The target is a helicase C-terminal domain-containing protein from rosids.

Target sequence: MLLSFQQSSVPLLFKTAERLLQVRGRGKCKFILAYVSRARSMDTLILDEASRHGMRMIEVDGTRSVVGNLQGVIYEITLN

Starting nanobody, numbered sequentially along the chain: QVQLQESGGGLVQAGGSLRLSCAASGRTSSIFLMGWFRQAPGKEREFVAAIAWLFSYTKYVDSVKGRFTISRDNSKNTVYLEMNSLKPEDTAVYYCGALKEYNGYSEGPRYVDYWGQGTQVTVSS

Structure prediction before any mutation:
Amino acid sequence: MLLSFQQSSVPLLFKTAERLLQVRGRGKCKFILAYVSRARSMDTLILDEASRHGMRMIEVDGTRSVVGNLQGVIYEITLN
Amino acid sequence: QVQLQESGGGLVQAGGSLRLSCAASGRTSSIFLMGWFRQAPGKEREFVAAIAWLFSYTKYVDSVKGRFTISRDNSKNTVYLEMNSLKPEDTAVYYCGALKEYNGYSEGPRYVDYWGQGTQVTVSS
């Protein structure tokens, strides 16, 4: 998933992601977040929403890159 | 696989300032968060501050807000804690910790994957 949405859409995205992860029920599903850090407010919102939904975030090894002048990275997100 | 080396502790008078450093080495590409915890004699190790390695995200325990600042220099794999307006209750061993993942409970010491050896901060009145 790419965070090109308005900041107001991020809570809905995480709520939807939580529901989809719960539906699998076995803990094998992962929500993949491809993220480019542009603003502190969005960085904070992403981490706060993951926290609110009981999610774990881990960086996918080897995915740090520069996109324009910005830092990009891919995360795996799971419940628990 | 990740080694953390703290420095900068010492004895300081109340109202004074100290700057702690934590240099990370080894497989540092896996670090999500770095942070500082402290443990006073007879107390549990408690969260002080954290900073995300790639995000512009910081968090502080309420008792240090406005007095402590966490920052990082990724070119040196180093995190800093600037401690100003120090009080005797800040006296503790300060530990650097690194977390491979973010889980919403990053303030708990049990989620820390790698610890430094600790550096003593003593604030006299």

All structures and binding effects described here are model predictions, and experiments might show otherwise.

The first mutant carries Phe55Met and Ser56Leu in the binder's CDR2. Phe55 lies against target Tyr35, Asp43, Leu47 and Tyr75, while Ser56 touches Arg40 and makes a backbone hydrogen bond to Asp43. As a result of the pair, predicted affinity increases greatly, and this mutant becomes the parent sequence. Met55 keeps the same partners, while Leu56 adds contact with target Ala39 and a backbone hydrogen bond to Arg40. Flexible methionine may fit the site more easily and leucine may bury more surface, but their contributions cannot be separated.

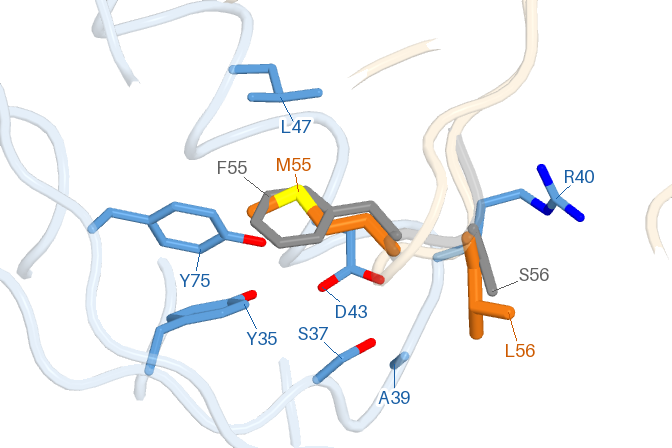
Phe55Met and Ser56Leu near target Tyr35, Arg40, Asp43 and Leu47, with old side chains gray, new ones orange and target residues blue. Dashes in these pictures mark polar contacts in a single prediction; a bond that most other predictions lack is treated as absent in the text.

Phe32Met and Leu54Lys come next. Phe32, in CDR1, rests on target Leu47, Met57 and Tyr75, and Leu54, in CDR2, on Arg64, Gln71 and Val73. This mutant is thought to be far less able to bind the target, so the parent sequence stands. No reliable complex is obtained. Losing the ring from a hydrophobic patch could be responsible, as could placing a positive charge beside target Arg64.

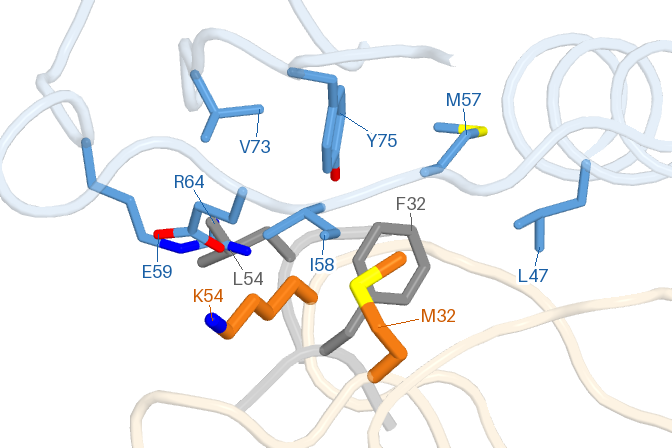
Leu54Lys and Phe32Met near target Leu47, Met57, Arg64 and Tyr75.

Leu54Ser changes the same leucine, together with Gly104Ala at a CDR3 position that grazes target Ser51. With both engineered into the binder, the target is expected to find it a tighter partner, and the mutant becomes the parent sequence. Ser54 stays against target Val73 and forms hydrogen bonds with Glu59 and Arg64, while Ala104 lightly touches Ser51 and Met55. A small hydroxyl group plausibly suits these charged neighbors better than leucine does, though alanine may also help by stiffening its loop.

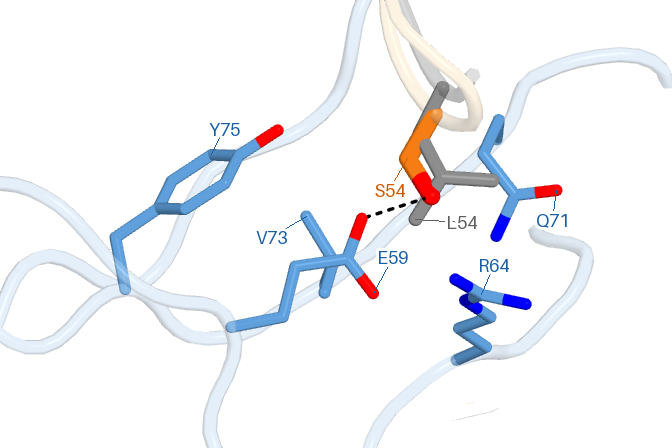
Leu54Ser among target Glu59, Arg64, Gln71 and Val73.

The next mutant combines Tyr57Gln, Glu101Tyr, Tyr102Arg and Asn103Thr. Binder Tyr57 covers target Thr44 and Leu47. In CDR3, Glu101 forms a salt bridge with target Arg56, Asn103 leans on that arginine, and Tyr102 touches Leu47 and Ser51 while pairing its backbone with that of Met57. Relative to the parent sequence, these substitutions seem to strongly disfavor complex formation in the model and are discarded. The mutant has no dependable placement, perhaps because two aromatic contacts and the salt bridge are removed at once.

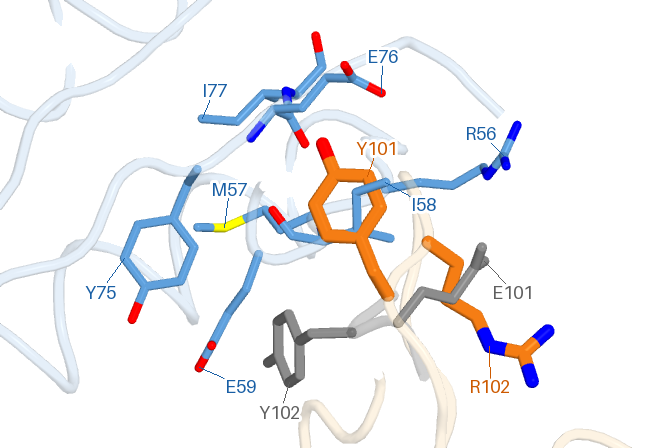
Glu101Tyr and Tyr102Arg near target Arg56, Met57 and Ile58, with the mutant laid onto the parent's pose.

Trp53Met replaces a CDR2 ring lying on target Arg64, and Tyr102Phe removes the hydroxyl from a residue hydrogen-bonded to the backbone of target Leu47. The modeled complex suggests that the pair leaves binding about the same, and the parent sequence is retained. Met53 only brushes Arg64. Phe102 loses the bond to Leu47 but packs against target Leu47, Ser51 and Met57 and keeps the backbone pairing. The hydroxyl therefore looks dispensable, unless the two effects cancel.

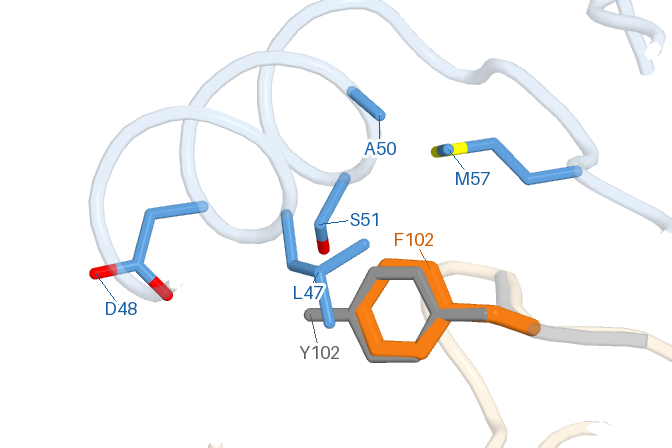
Tyr102Phe beside target Leu47, Ser51 and Met57.

Ile31Asn, Ser54Thr, Leu56Phe and Lys100Arg are then made together. Binder Ile31 makes a backbone hydrogen bond to target Arg64, Ser54 bonds to Glu59 and Arg64, Leu56 sits on Ala39 and Arg40, and Lys100 skims Met57 and Ile58. Predicted affinity decreases as a result, and none is kept. Asn31 and Arg100 behave like their predecessors. Thr54, however, trades serine's hydrogen bonds for one to target Tyr75, and Phe56 loses the backbone bond to Arg40. Extra bulk in CDR2 may be disturbing its polar contacts.

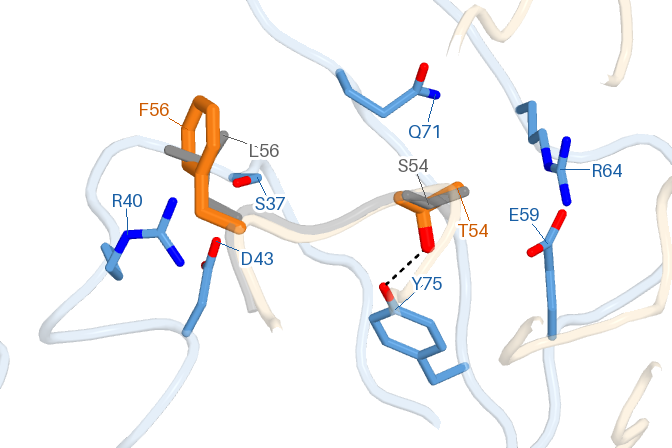
Leu56Phe and Ser54Thr near target Arg40, Asp43, Glu59 and Tyr75.

Trp53Met and Tyr102Phe return, now with Ala52Pro and Asn103Thr. Binder Ala52 has no stable contact with the target, and Asn103 rests on target Arg56. This mutant is predicted to be better able to bind, and it becomes the parent sequence. Pro52 just reaches target Leu47, Met53 lies on Arg64, Phe102 on Leu47 and Met57, and Thr103 on Arg56. New backbone hydrogen bonds join binder Leu56 to target Ser37 and binder Tyr57 to target Asp43. Since the returning pair was neutral alone, the gain appears to need Pro52, Thr103 or both. Proline may hold CDR2 in a favorable shape.

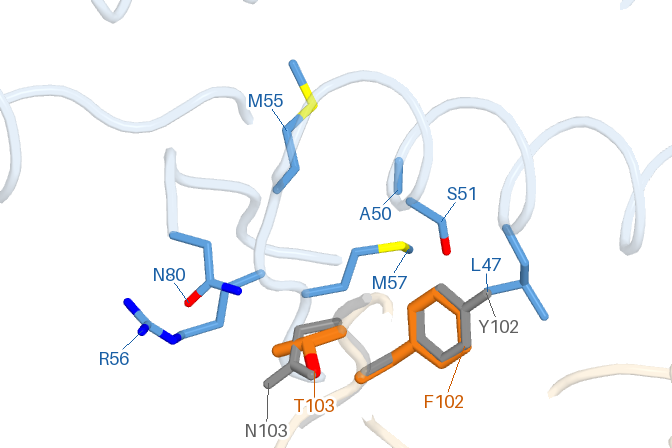
Tyr102Phe and Asn103Thr near target Leu47, Arg56 and Met57.

Another mutant contains Ser54Asn, Leu56Ile, Thr103Asp and Tyr105His. In the parent sequence, Ser54 bonds to target Glu59, Leu56 lies along Arg38, Ala39 and Arg40, Thr103 touches Arg56, and Tyr105 grazes Asn80. With these substitutions, the target is expected to find the binder a much looser partner, and they are dropped. Asn54 preserves the Glu59 bond and Ile56 keeps most of leucine's contacts, but Asp103 forms no salt bridge with Arg56, His105 has no lasting contact, and binder Met53 slips off target Arg64. These modest changes do not fully explain so large a loss.

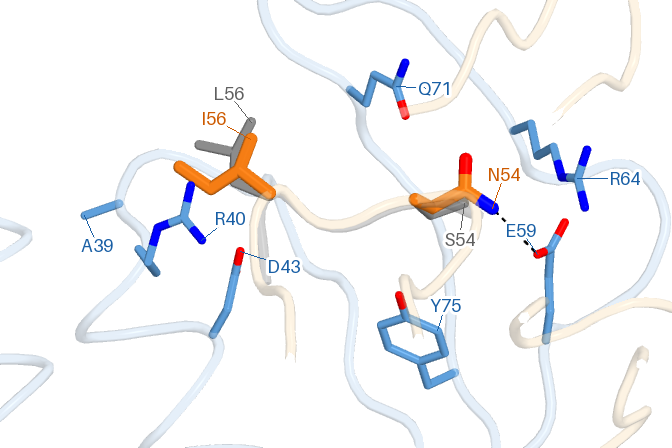
Leu56Ile and Ser54Asn near target Ala39, Arg40, Glu59 and Arg64.

Ile31Arg and Thr103Ser alter the binder residues that make a backbone bond to target Arg64 and rest on target Arg56, respectively. Relative to the parent sequence, the pair is predicted to strongly disfavor complex formation and is set aside. No trustworthy binding mode emerges. The new arginine might be repelled by Arg64, and serine offers less packing surface than threonine, but neither effect is isolated.

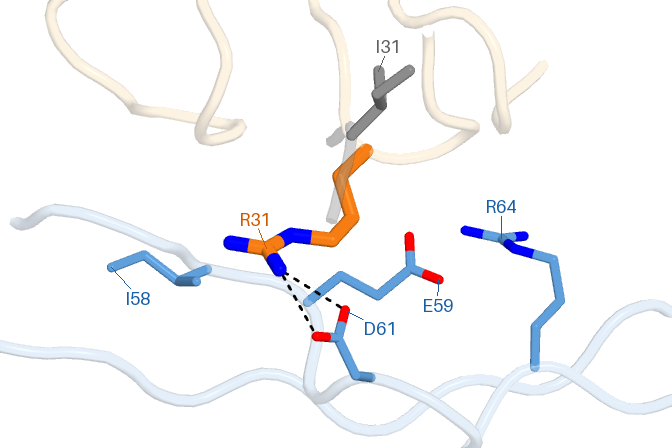
Ile31Arg near target Glu59, Asp61 and Arg64.

Ser54Leu restores the starting residue where serine bonds to target Glu59, and Leu56Asp puts a charge where leucine lies along target Arg38, Ala39 and Arg40. The modeled complex suggests that the pair loosens binding, so the parent sequence stays. Leu54 returns to target Arg64, Gln71 and Val73, without the Glu59 bond. Asp56 does form a salt bridge with Arg40, but gives up the Arg38 and Ala39 contacts and the backbone bond to Ser37. A probably exposed ion pair seems insufficient to repay these losses.

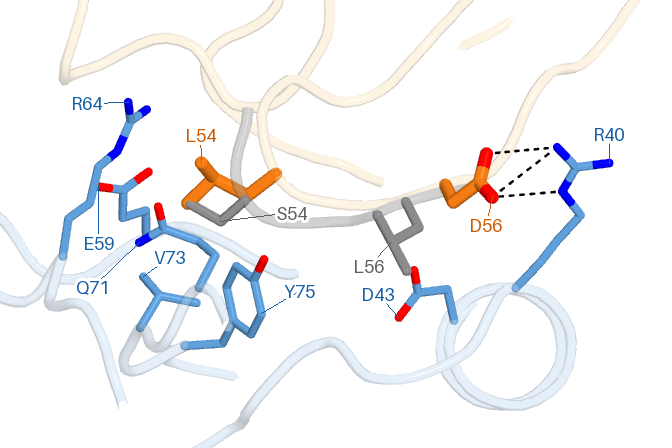
Ser54Leu and Leu56Asp near target Arg40, Asp43, Glu59 and Arg64.

Phe32Leu and Phe102Leu replace two binder rings that share target Leu47 and Met57, with Phe32 also reaching Ile58 and Tyr75. As a result, computed affinity decreases sharply, and both are rejected. Leu102 keeps its predecessor's contacts and adds target Tyr75, whereas Leu32 touches only Ile58 and Glu59. The withdrawal of position 32 from the hydrophobic patch is the likelier cause, suggesting that leucine lacks the necessary reach.

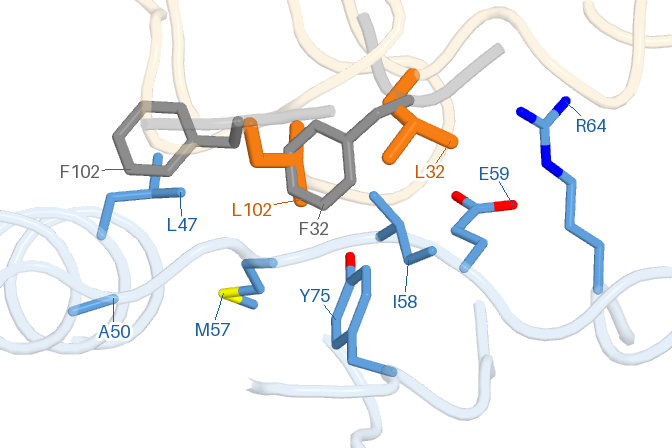
Phe102Leu and Phe32Leu around target Leu47, Met57, Ile58 and Tyr75.

Phe32Tyr adds a hydroxyl to the ring on that patch, while Thr103Trp enlarges the residue lying on target Arg56. The mutant is thought to be much less able to bind the target and is not carried forward. It cannot be placed with confidence. Burying a hydroxyl among nonpolar groups may be costly, or tryptophan may be too bulky for its site.

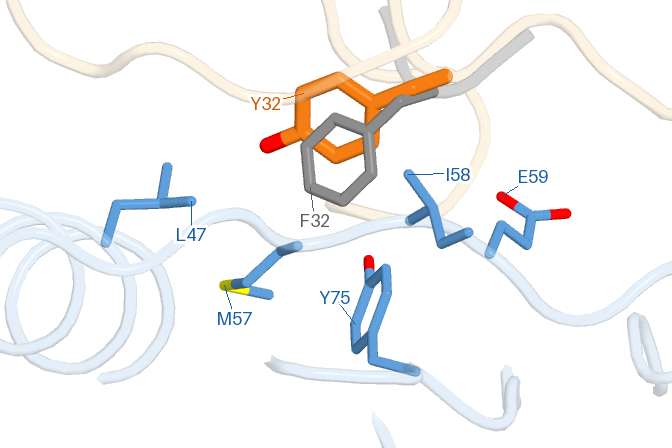
Phe32Tyr near target Leu47, Met57, Ile58 and Tyr75.

Thr28Ala, Phe32Leu, Ser54Thr and Tyr57Lys follow. Binder Thr28 brushes target Arg64, Phe32 covers the hydrophobic patch, Ser54 bonds to Glu59, and Tyr57 lies on the helix bearing Asp43, Thr44 and Leu47. The target is predicted to find this mutant a far looser partner, and the parent sequence is unchanged. No credible complex forms in the model. Leu32 and Thr54 have each appeared in a poorer mutant already, and lysine probably cannot reproduce tyrosine's flat contact with the helix.

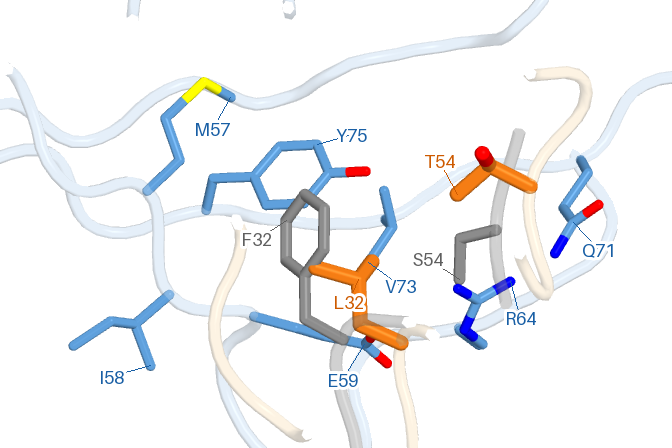
Phe32Leu and Ser54Thr near target Met57, Glu59, Val73 and Tyr75.

Ser54Asn is next paired with Tyr105Ile, changing the binder residues that bond to target Glu59 and graze target Asn80. Relative to the parent sequence, the pair seems to strongly disfavor the modeled complex and is not adopted. Asn54 touches target Val73 but misses Glu59, and Ile105 makes no persistent contact. As in the earlier Asn54 mutant, binder Met53 leaves target Arg64, so asparagine may crowd this turn. Both mutants also lose Tyr105, however, which could help to shape CDR3.

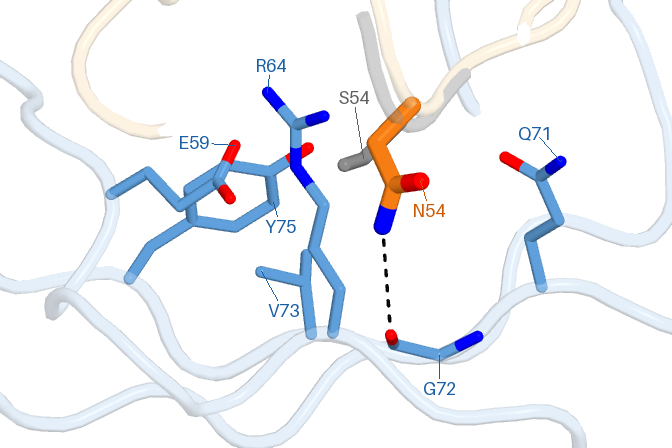
Ser54Asn among target Glu59, Arg64, Gln71 and Val73.

Ile31Arg, Phe32Asn, Tyr57Phe and Tyr105Trp change binder residues facing, in order, target Arg64, the hydrophobic patch, the helix around Thr44, and Asn80. Modeling suggests that together they loosen binding greatly, and the parent sequence is kept. The position of the binder is unresolved. A small polar amide in place of Phe32 is a plausible cause, as is the recurring Arg31, so little can be concluded about Tyr57Phe.

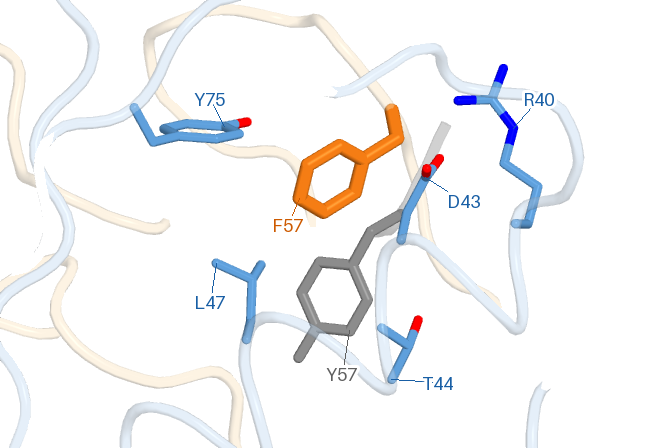
Tyr57Phe beside target Asp43, Thr44 and Leu47.

Thr28Arg and Ser29Asn both fall in CDR1, where Thr28 lightly touches target Arg64 and Ser29 forms a hydrogen bond with target Asp61. With this pair, predicted affinity holds roughly steady, and the parent sequence remains. Arg28 makes no sustained contact and Asn29 merely grazes Asp61, while binder Ser54 regains a bond to target Arg64. This edge of the interface appears tolerant of substitution.

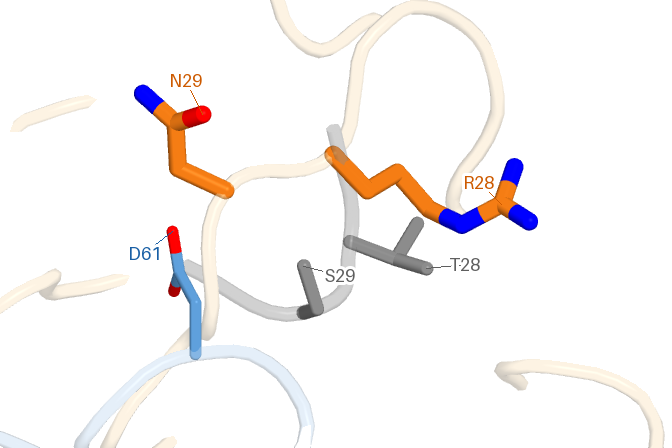
Ser29Asn and Thr28Arg near target Asp61, with the parent binder laid onto the new pose.

Ser54Gly, Glu101His, Thr103Asn and Tyr105Leu are introduced together. Binder Ser54 bonds to target Glu59, Glu101 and Thr103 engage Arg56, the former through a salt bridge, and Tyr105 skims Asn80. This mutant is expected to be far less able to bind the target and is discarded. Gly54 makes only glancing contacts, His101 packs against Arg56 and Ile58 without a salt bridge, Asn103 turns to bond with Asn80, and Leu105 has no stable partner. Losing the polar links to both Glu59 and Arg56 offers a reasonable explanation.

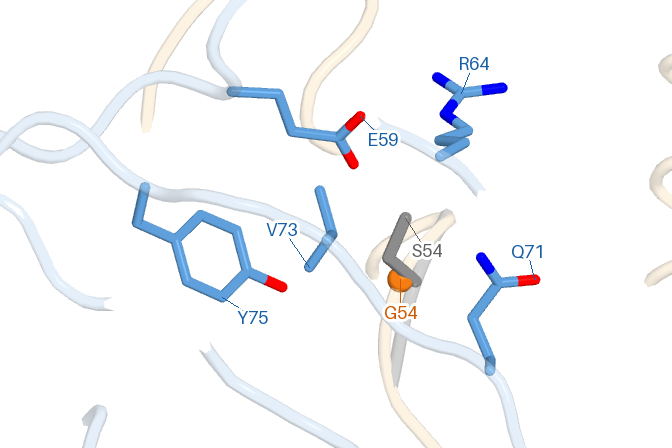
Ser54Gly near target Glu59, Arg64 and Val73.

The best design overall thus carries Ala52Pro, Trp53Met, Leu54Ser, Phe55Met, Ser56Leu, Tyr102Phe, Asn103Thr and Gly104Ala. It is predicted to bind far better than the starting nanobody, with moderate confidence in the modeled interface.

Final sequence: QVQLQESGGGLVQAGGSLRLSCAASGRTSSIFLMGWFRQAPGKEREFVAAIPMSMLYTKYVDSVKGRFTISRDNSKNTVYLEMNSLKPEDTAVYYCGALKEFTAYSEGPRYVDYWGQGTQVTVSS

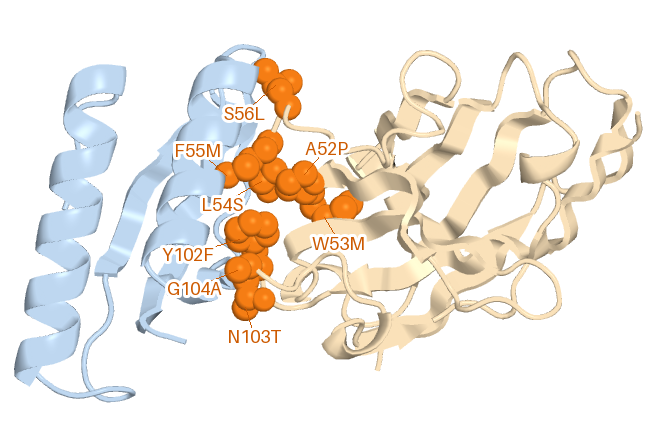
The whole final complex, with the target pale blue, the binder pale orange and side chains that differ from the start shown as orange spheres.

The predictions favor a binder that covers the target's hydrophobic surface around Leu47, Met57 and Tyr75, using phenylalanine at position 32, methionine at 55 and aromatic rings at 57 and 102. Position 102 accepts tyrosine or phenylalanine, either of which pairs its backbone with the target strand at Met57. In CDR2, the favored choices are a small hydrogen-bonding serine at 54, facing target Glu59, and leucine at 56, along target Arg38 to Arg40, possibly supported by proline at 52. In CDR3, they are glutamate at 101 and a compact threonine at 103, both against target Arg56. Binder positions 28 and 29 seem more permissive.

The predictions argue against replacing binder Phe32, enlarging or removing the Ser54 side chain, placing positive charge at 31 or 54 beside target Arg64, and giving up the Glu101 salt bridge. Replacing binder Tyr105 also warrants caution despite its faint contact. Because every mutant carries several substitutions, these preferences are inferred from combinations, and they are best supported at positions 32 and 54, where the pattern recurs across varied mutants.